# Design review of a minibinder against a Chloroflexota EVE domain-containing protein

The binder covered a stretch of β-sheet and its neighbouring loops and helical turns on the target, an EVE domain-containing protein from Chloroflexota. This surface mixed nonpolar and aromatic side chains with many acidic ones. The binder had 73 residues and lay across it with two helices. All structures and effects on binding described here came from a computer model, and none was measured.

Target sequence: MYPEDRVLVAIMNNPHDWEVVQTEGWYRIPVKKAPEDTPNIDYLAFYFTAKFGSDKWAIHYYASIEGHELLTRAELFPHQPNHPRSGNWYYKLMLGPLRHKLPPIVSKKWKRITFILSTGDRFENALEISDLFQCESPLGRQYVTLKEG

Starting design: PPPPPPEEPRRRRIMRRIRRLARFIRRLQRYMQRNRENGSNSSSQASNENHELIIALYQRYARWFAYLLQQAQ

Each round changed the incumbent, meaning the best design up to that point, and was judged against it. All changes were in the binder.

1. R17Y replaced an arginine in the first helix that formed salt bridges with target Asp5 and Asp42. Predicted binding was far stronger, and the change was carried forward. The binder shifted, and Tyr17 lay against target Arg6, Asn40, Ile41 and Asp42, with hydrogen bonds to Asp42 and the Asn40 backbone. Binder Arg16 picked up a salt bridge to target Asp42, while binder Glu8 and Arg13 let go of target Tyr2. The tyrosine probably suited this site because it supplied both a broad ring and a hydrogen-bonding group, while its neighbour took over the charge pairing.

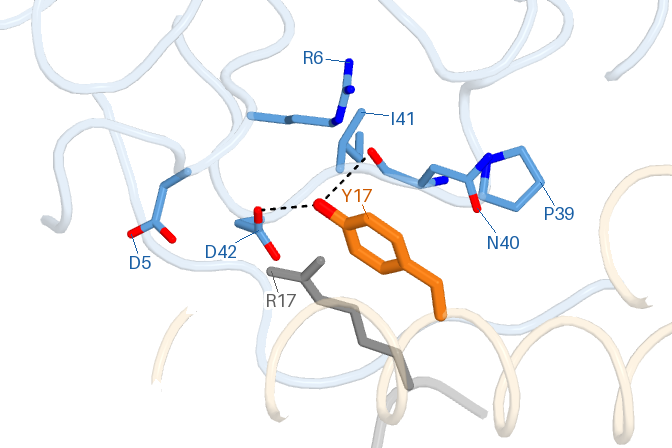
R17Y is shown with the old side chain in gray, the new one in orange and target residues, including Arg6, Asn40, Ile41 and Asp42, in blue. Here and below, any dashes link polar atoms that lie close in one sampled model; the text goes by what most predictions agree on, which may be fewer bonds.

2. P4L+R20W changed a loop proline with no lasting target contact and an arginine that touched target Pro39 and His68 and hydrogen-bonded to the backbone of Pro39 and Ile41. The pair outperformed the incumbent in silico, and both changes were kept. Trp20 rested on target Ile65, Gly67 and His68, while Leu4 found no steady partner. Glycine leaves a strand's surface open to a flat ring, so the tryptophan was the likelier contributor, although it was not tested alone.

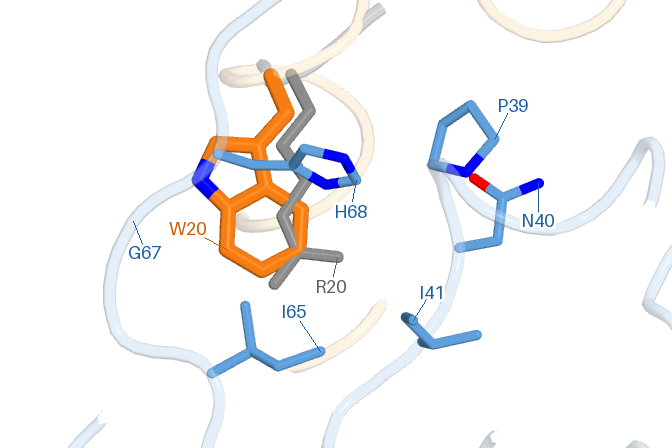
R20W is shown with target Pro39, Ile41, Ile65, Gly67 and His68.

3. F24H+Y61I altered two central aromatics. Binder Phe24 sat among target Pro39, His68, Glu69, Leu70 and Tyr91, and binder Tyr61 touched target Pro39 and hydrogen-bonded to Tyr91. The calculation strongly disfavored the variant and could not place it reliably on the target. A more polar ring at one position and no ring at the other may have undone the packing around target Pro39.

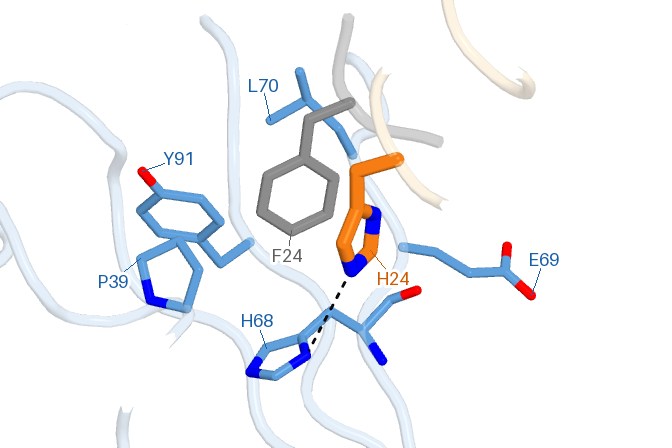
F24H is shown with target Pro39, His68, Glu69, Leu70 and Tyr91.

4. W64N replaced a tryptophan in the second helix that lay against target Glu36, Asp37, Pro39 and Leu139. Predicted binding was weaker, and the incumbent stood. Asn64 made no lasting contact, and binder Tyr17 lost its hydrogen bond to the target Asn40 backbone. Asparagine was probably too small to cover the loop that the indole ring had reached.

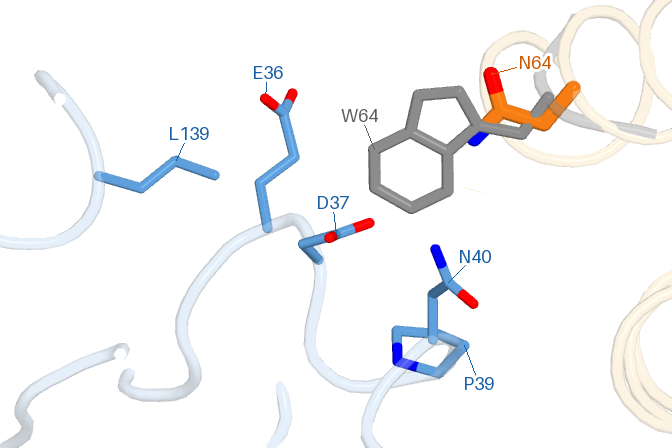
W64N is shown with target Glu36, Asp37, Pro39 and Leu139.

5. R13L+L21V+L28P fell along the first helix, where Arg13 paired with target Glu4 and Asp5, Leu21 touched target Pro39, and Leu28 touched target Leu70 and Trp89. By the model, this design was far less likely to bind, and it was dropped. No dependable bound arrangement emerged. Proline within a helix was an obvious suspect, but its effect could not be separated from the lost charge or the shorter valine.

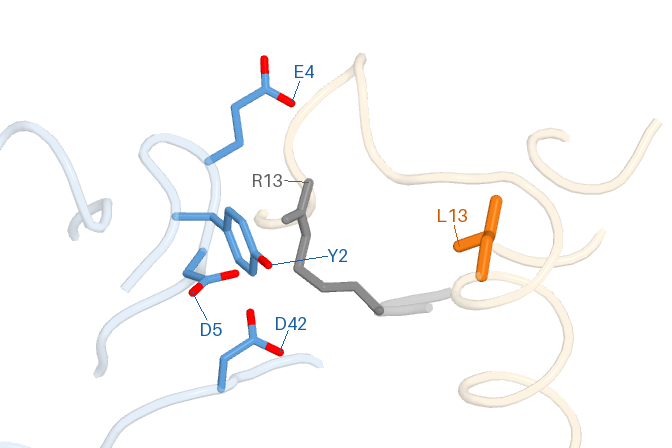
R13L is shown near target Glu4, Asp5 and Asp42, with the variant laid onto the earlier design's pose.

6. R13Y+W20P exchanged the arginine paired with target Glu4 and Asp5 and the tryptophan covering target Ile65, Gly67 and His68. The variant underperformed by a wide margin in silico and was set aside. In a shifted pose, Tyr13 hydrogen-bonded to target Asp42 and the Glu4 backbone, Pro20 reached only target His68, and binder Tyr17 lost its packing against target Ile41 and Asp42. The new bonds apparently could not offset the lost charge, the missing indole and any helix distortion from proline.

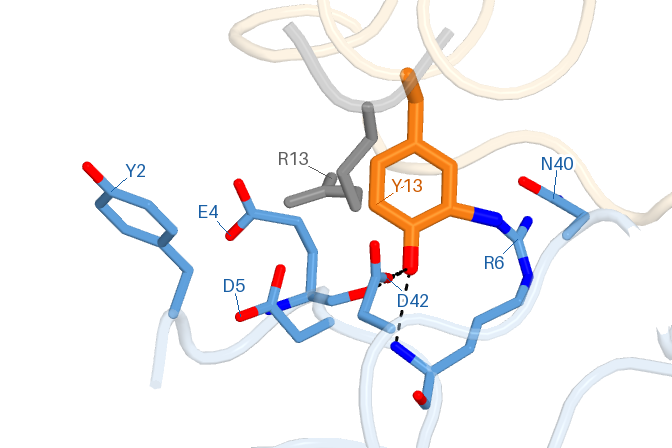
R13Y is shown with target Glu4, Asp5, Asn40 and Asp42.

7. N50D+L53F+A72L fell in the second helix, where Asn50 grazed target Gly87 and Trp89, Leu53 touched target Lys32, and Ala72 had no regular partner. The calculation favored the combination, which became the incumbent. Phe53 spanned target Val31 and Lys32, while Asp50 and Leu72 made no persistent contact. The larger ring plausibly covered more nonpolar surface, though the gain could be assigned only to the three changes together.

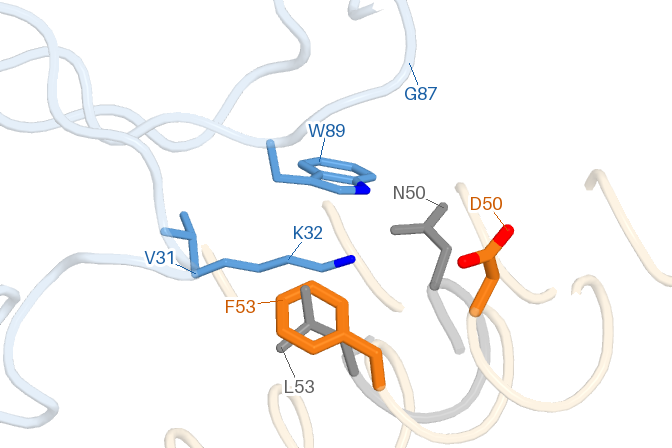
L53F and N50D are shown with target Val31, Lys32, Gly87 and Trp89.

8. R60F replaced an arginine in the second helix that lay along target Glu36 and formed a salt bridge with it. Predicted binding was much weaker, so the arginine stayed. Phe60 still touched the glutamate, but binder Tyr17 lost packing against target Arg6 and Asp42. Contact alone seemed insufficient here, probably because a nonpolar ring cannot balance a carboxylate's charge.

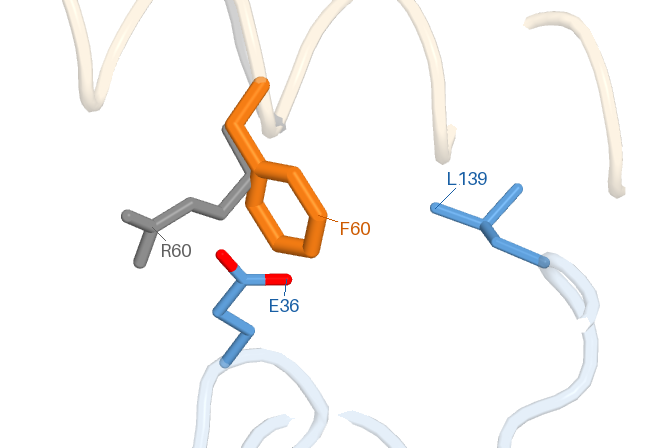
R60F is shown with target Glu36 and Leu139.

9. P3N+R60F combined a change to a loop proline that had no steady partner with the same replacement of the arginine facing target Glu36. The pair was heavily disfavored by the calculation and was not kept. Binder Asn3 only brushed target Pro3 and Glu4, and Phe60 again lay against target Glu36. A new salt bridge from binder Asp50 to target Lys32 apparently did not make up for the one removed.

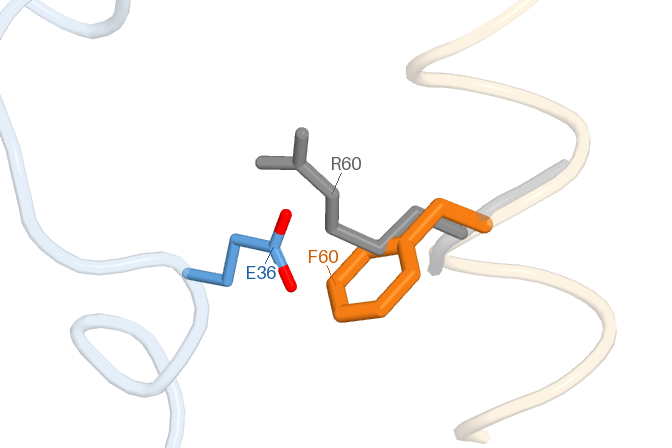
R60F is shown beside target Glu36.

10. F24H, on its own, changed the ring seated among target Pro39, His68, Glu69, Leu70 and Tyr91. The model rated this design far less likely to bind, and Phe24 was retained. No reliable pose was found, so this change was enough to unsettle the prediction without Y61I. Histidine is smaller and more polar than phenylalanine, and burying its nitrogens in a largely nonpolar patch was probably costly.

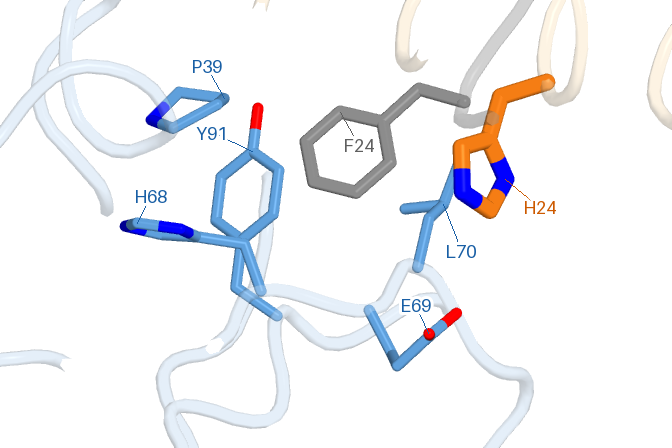
F24H is shown among target Pro39, His68, Glu69, Leu70 and Tyr91.

11. F24H+R60F+W64N changed that central ring, the arginine paired with target Glu36, and the tryptophan over target Glu36 and Asp37. The variant greatly underperformed the incumbent in silico and was discarded. The binder moved, leaving His24 touching only target Leu70 and hydrogen-bonded to its backbone. Phe60 touched target Glu36, and Asn64 had no steady partner. Each change had been disfavored alone, and nothing suggested that they compensated for one another.

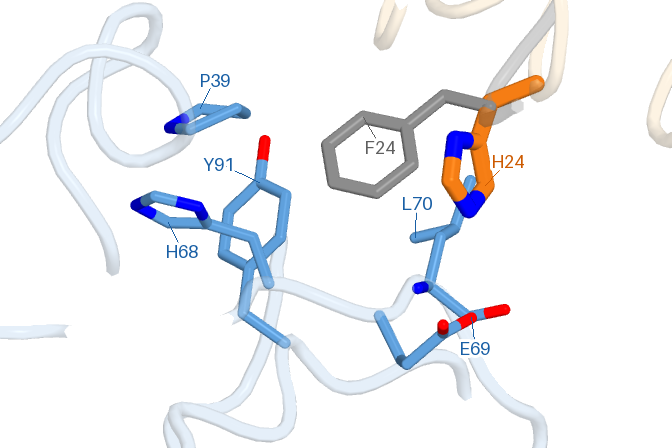
F24H is shown near target Pro39, His68, Leu70 and Tyr91.

12. R13W+W20L replaced the arginine now bridging target Asp5 and Asp42 and the tryptophan over target Ile65, Gly67 and His68. Predicted binding was far weaker, and neither change was kept. With the binder repositioned, Trp13 touched target Arg6 and hydrogen-bonded to Asp42, while Leu20 reached only target His68. The resemblance to round 6, this time without proline, suggested that the charge at position 13, the broad ring at position 20, or both mattered.

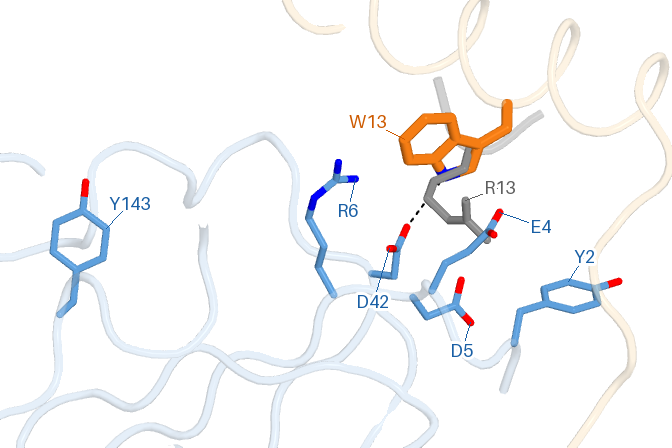
R13W is shown with target Glu4, Asp5, Arg6 and Asp42.

13. P9A+F24H+W64M changed a proline touching target Tyr2, the central phenylalanine, and the tryptophan against target Glu36 and Asp37. The calculation disfavored the set by a large margin, and the incumbent remained. In the altered pose, His24 held only target Leu70, and neither Ala9 nor Met64 kept a steady contact. F24H could have accounted for the loss by itself, so the round said little about the other two changes.

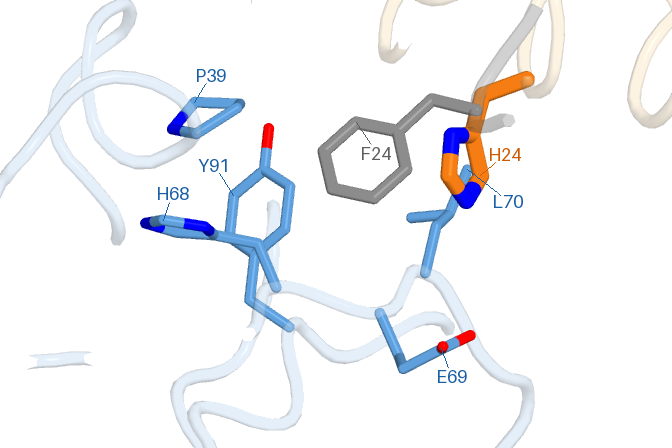
F24H is shown alongside target Pro39, Glu69, Leu70 and Tyr91.

14. F24H+M32I changed the ring between target Pro39, Leu70 and Tyr91 together with a methionine that had no lasting target contact. By the model, the result was much less likely to bind, and it was not adopted. It could not be positioned with confidence. Isoleucine at a position outside the interface presumably did nothing to restore the central packing.

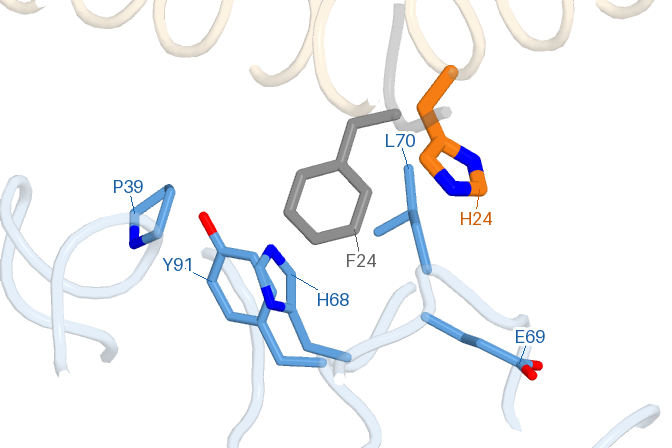
F24H is shown with target Pro39, His68, Leu70 and Tyr91.

15. R16N+L21M+L57A replaced an arginine paired with target Asp42, a leucine against target Pro39 and a leucine against target Val31. The design underperformed severely in silico and was dropped. The model gave no trustworthy complex. A lost charge pair, a poorer fit by methionine or a gap left by alanine could each have contributed.

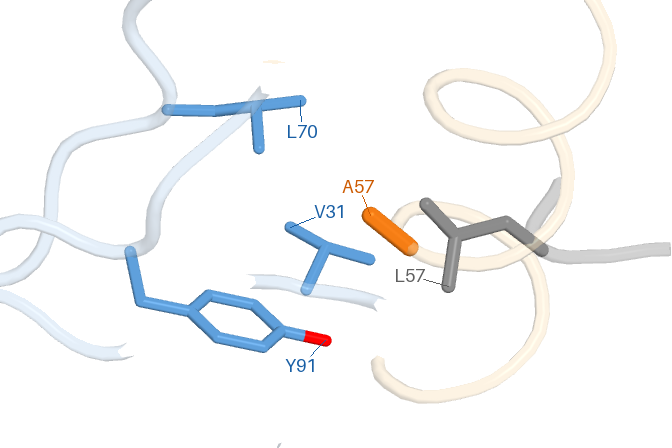
L57A is shown with target Val31, Leu70 and Tyr91.

16. P9A, on its own, replaced the proline near the start of the first helix that touched target Tyr2. Predicted binding was essentially unchanged, and the incumbent kept its place. Ala9 still touched target Tyr2, and binder Leu4 gained a backbone hydrogen bond to the same residue. This peripheral contact did not appear to need the proline ring.

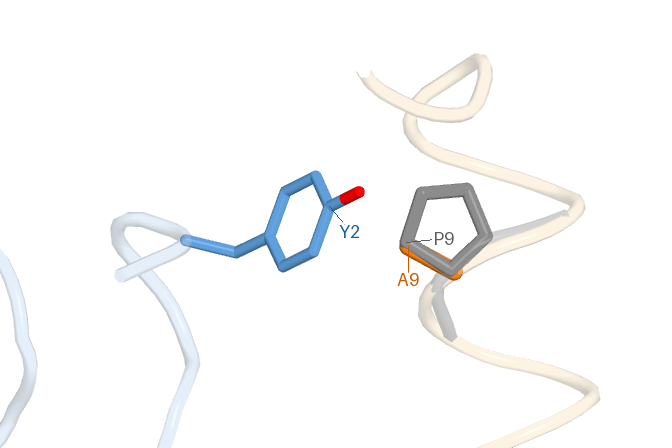
P9A is shown beside target Tyr2.

The best design overall came from round 7 and carried P4L+R17Y+R20W+N50D+L53F+A72L. Its predicted binding was far stronger than that of the starting design, and its interface was modelled with confidence.

Final design: PPPLPPEEPRRRRIMRYIRWLARFIRRLQRYMQRNRENGSNSSSQASNEDHEFIIALYQRYARWFAYLLQQLQ

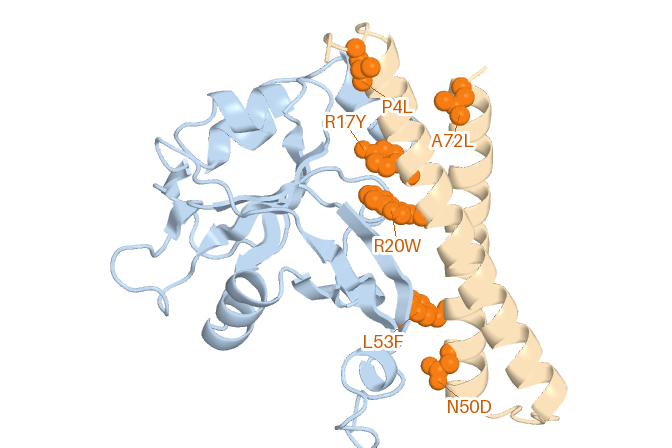
The whole final complex is shown with the target in pale blue, the binder in pale orange and the side chains that differ from the start as orange spheres.

On this target, the predictions favored a row of aromatic side chains along the binder's first helix. Position 17 did much better with tyrosine than with arginine, packing and hydrogen-bonding at target Asn40 to Asp42. Position 24 called for a nonpolar ring among target Pro39, Leu70 and Tyr91, and every design with histidine there was strongly disfavored. On the second helix, bulky Trp64 was preferred to asparagine over target Glu36 and Asp37. Binder Trp20 over target Gly67 and binder Phe53 over target Val31 belonged to favored combinations, with less certain individual value. Binder Leu21, Leu28, Leu57 and Tyr61 added surrounding packing, but were changed only in groups, all disfavored.

The predictions also favored positive charge facing the target's acidic loops, most clearly binder Arg60 opposite target Glu36, and probably binder Arg13 and Arg16 near target Asp5 and Asp42. Binder position 9 accepted either proline or alanine. The changes to avoid, by these calculations, were making the central ring polar, shrinking the large packing residues, trading those arginines for uncharged side chains and, on less direct evidence, placing proline in the middle of the first helix.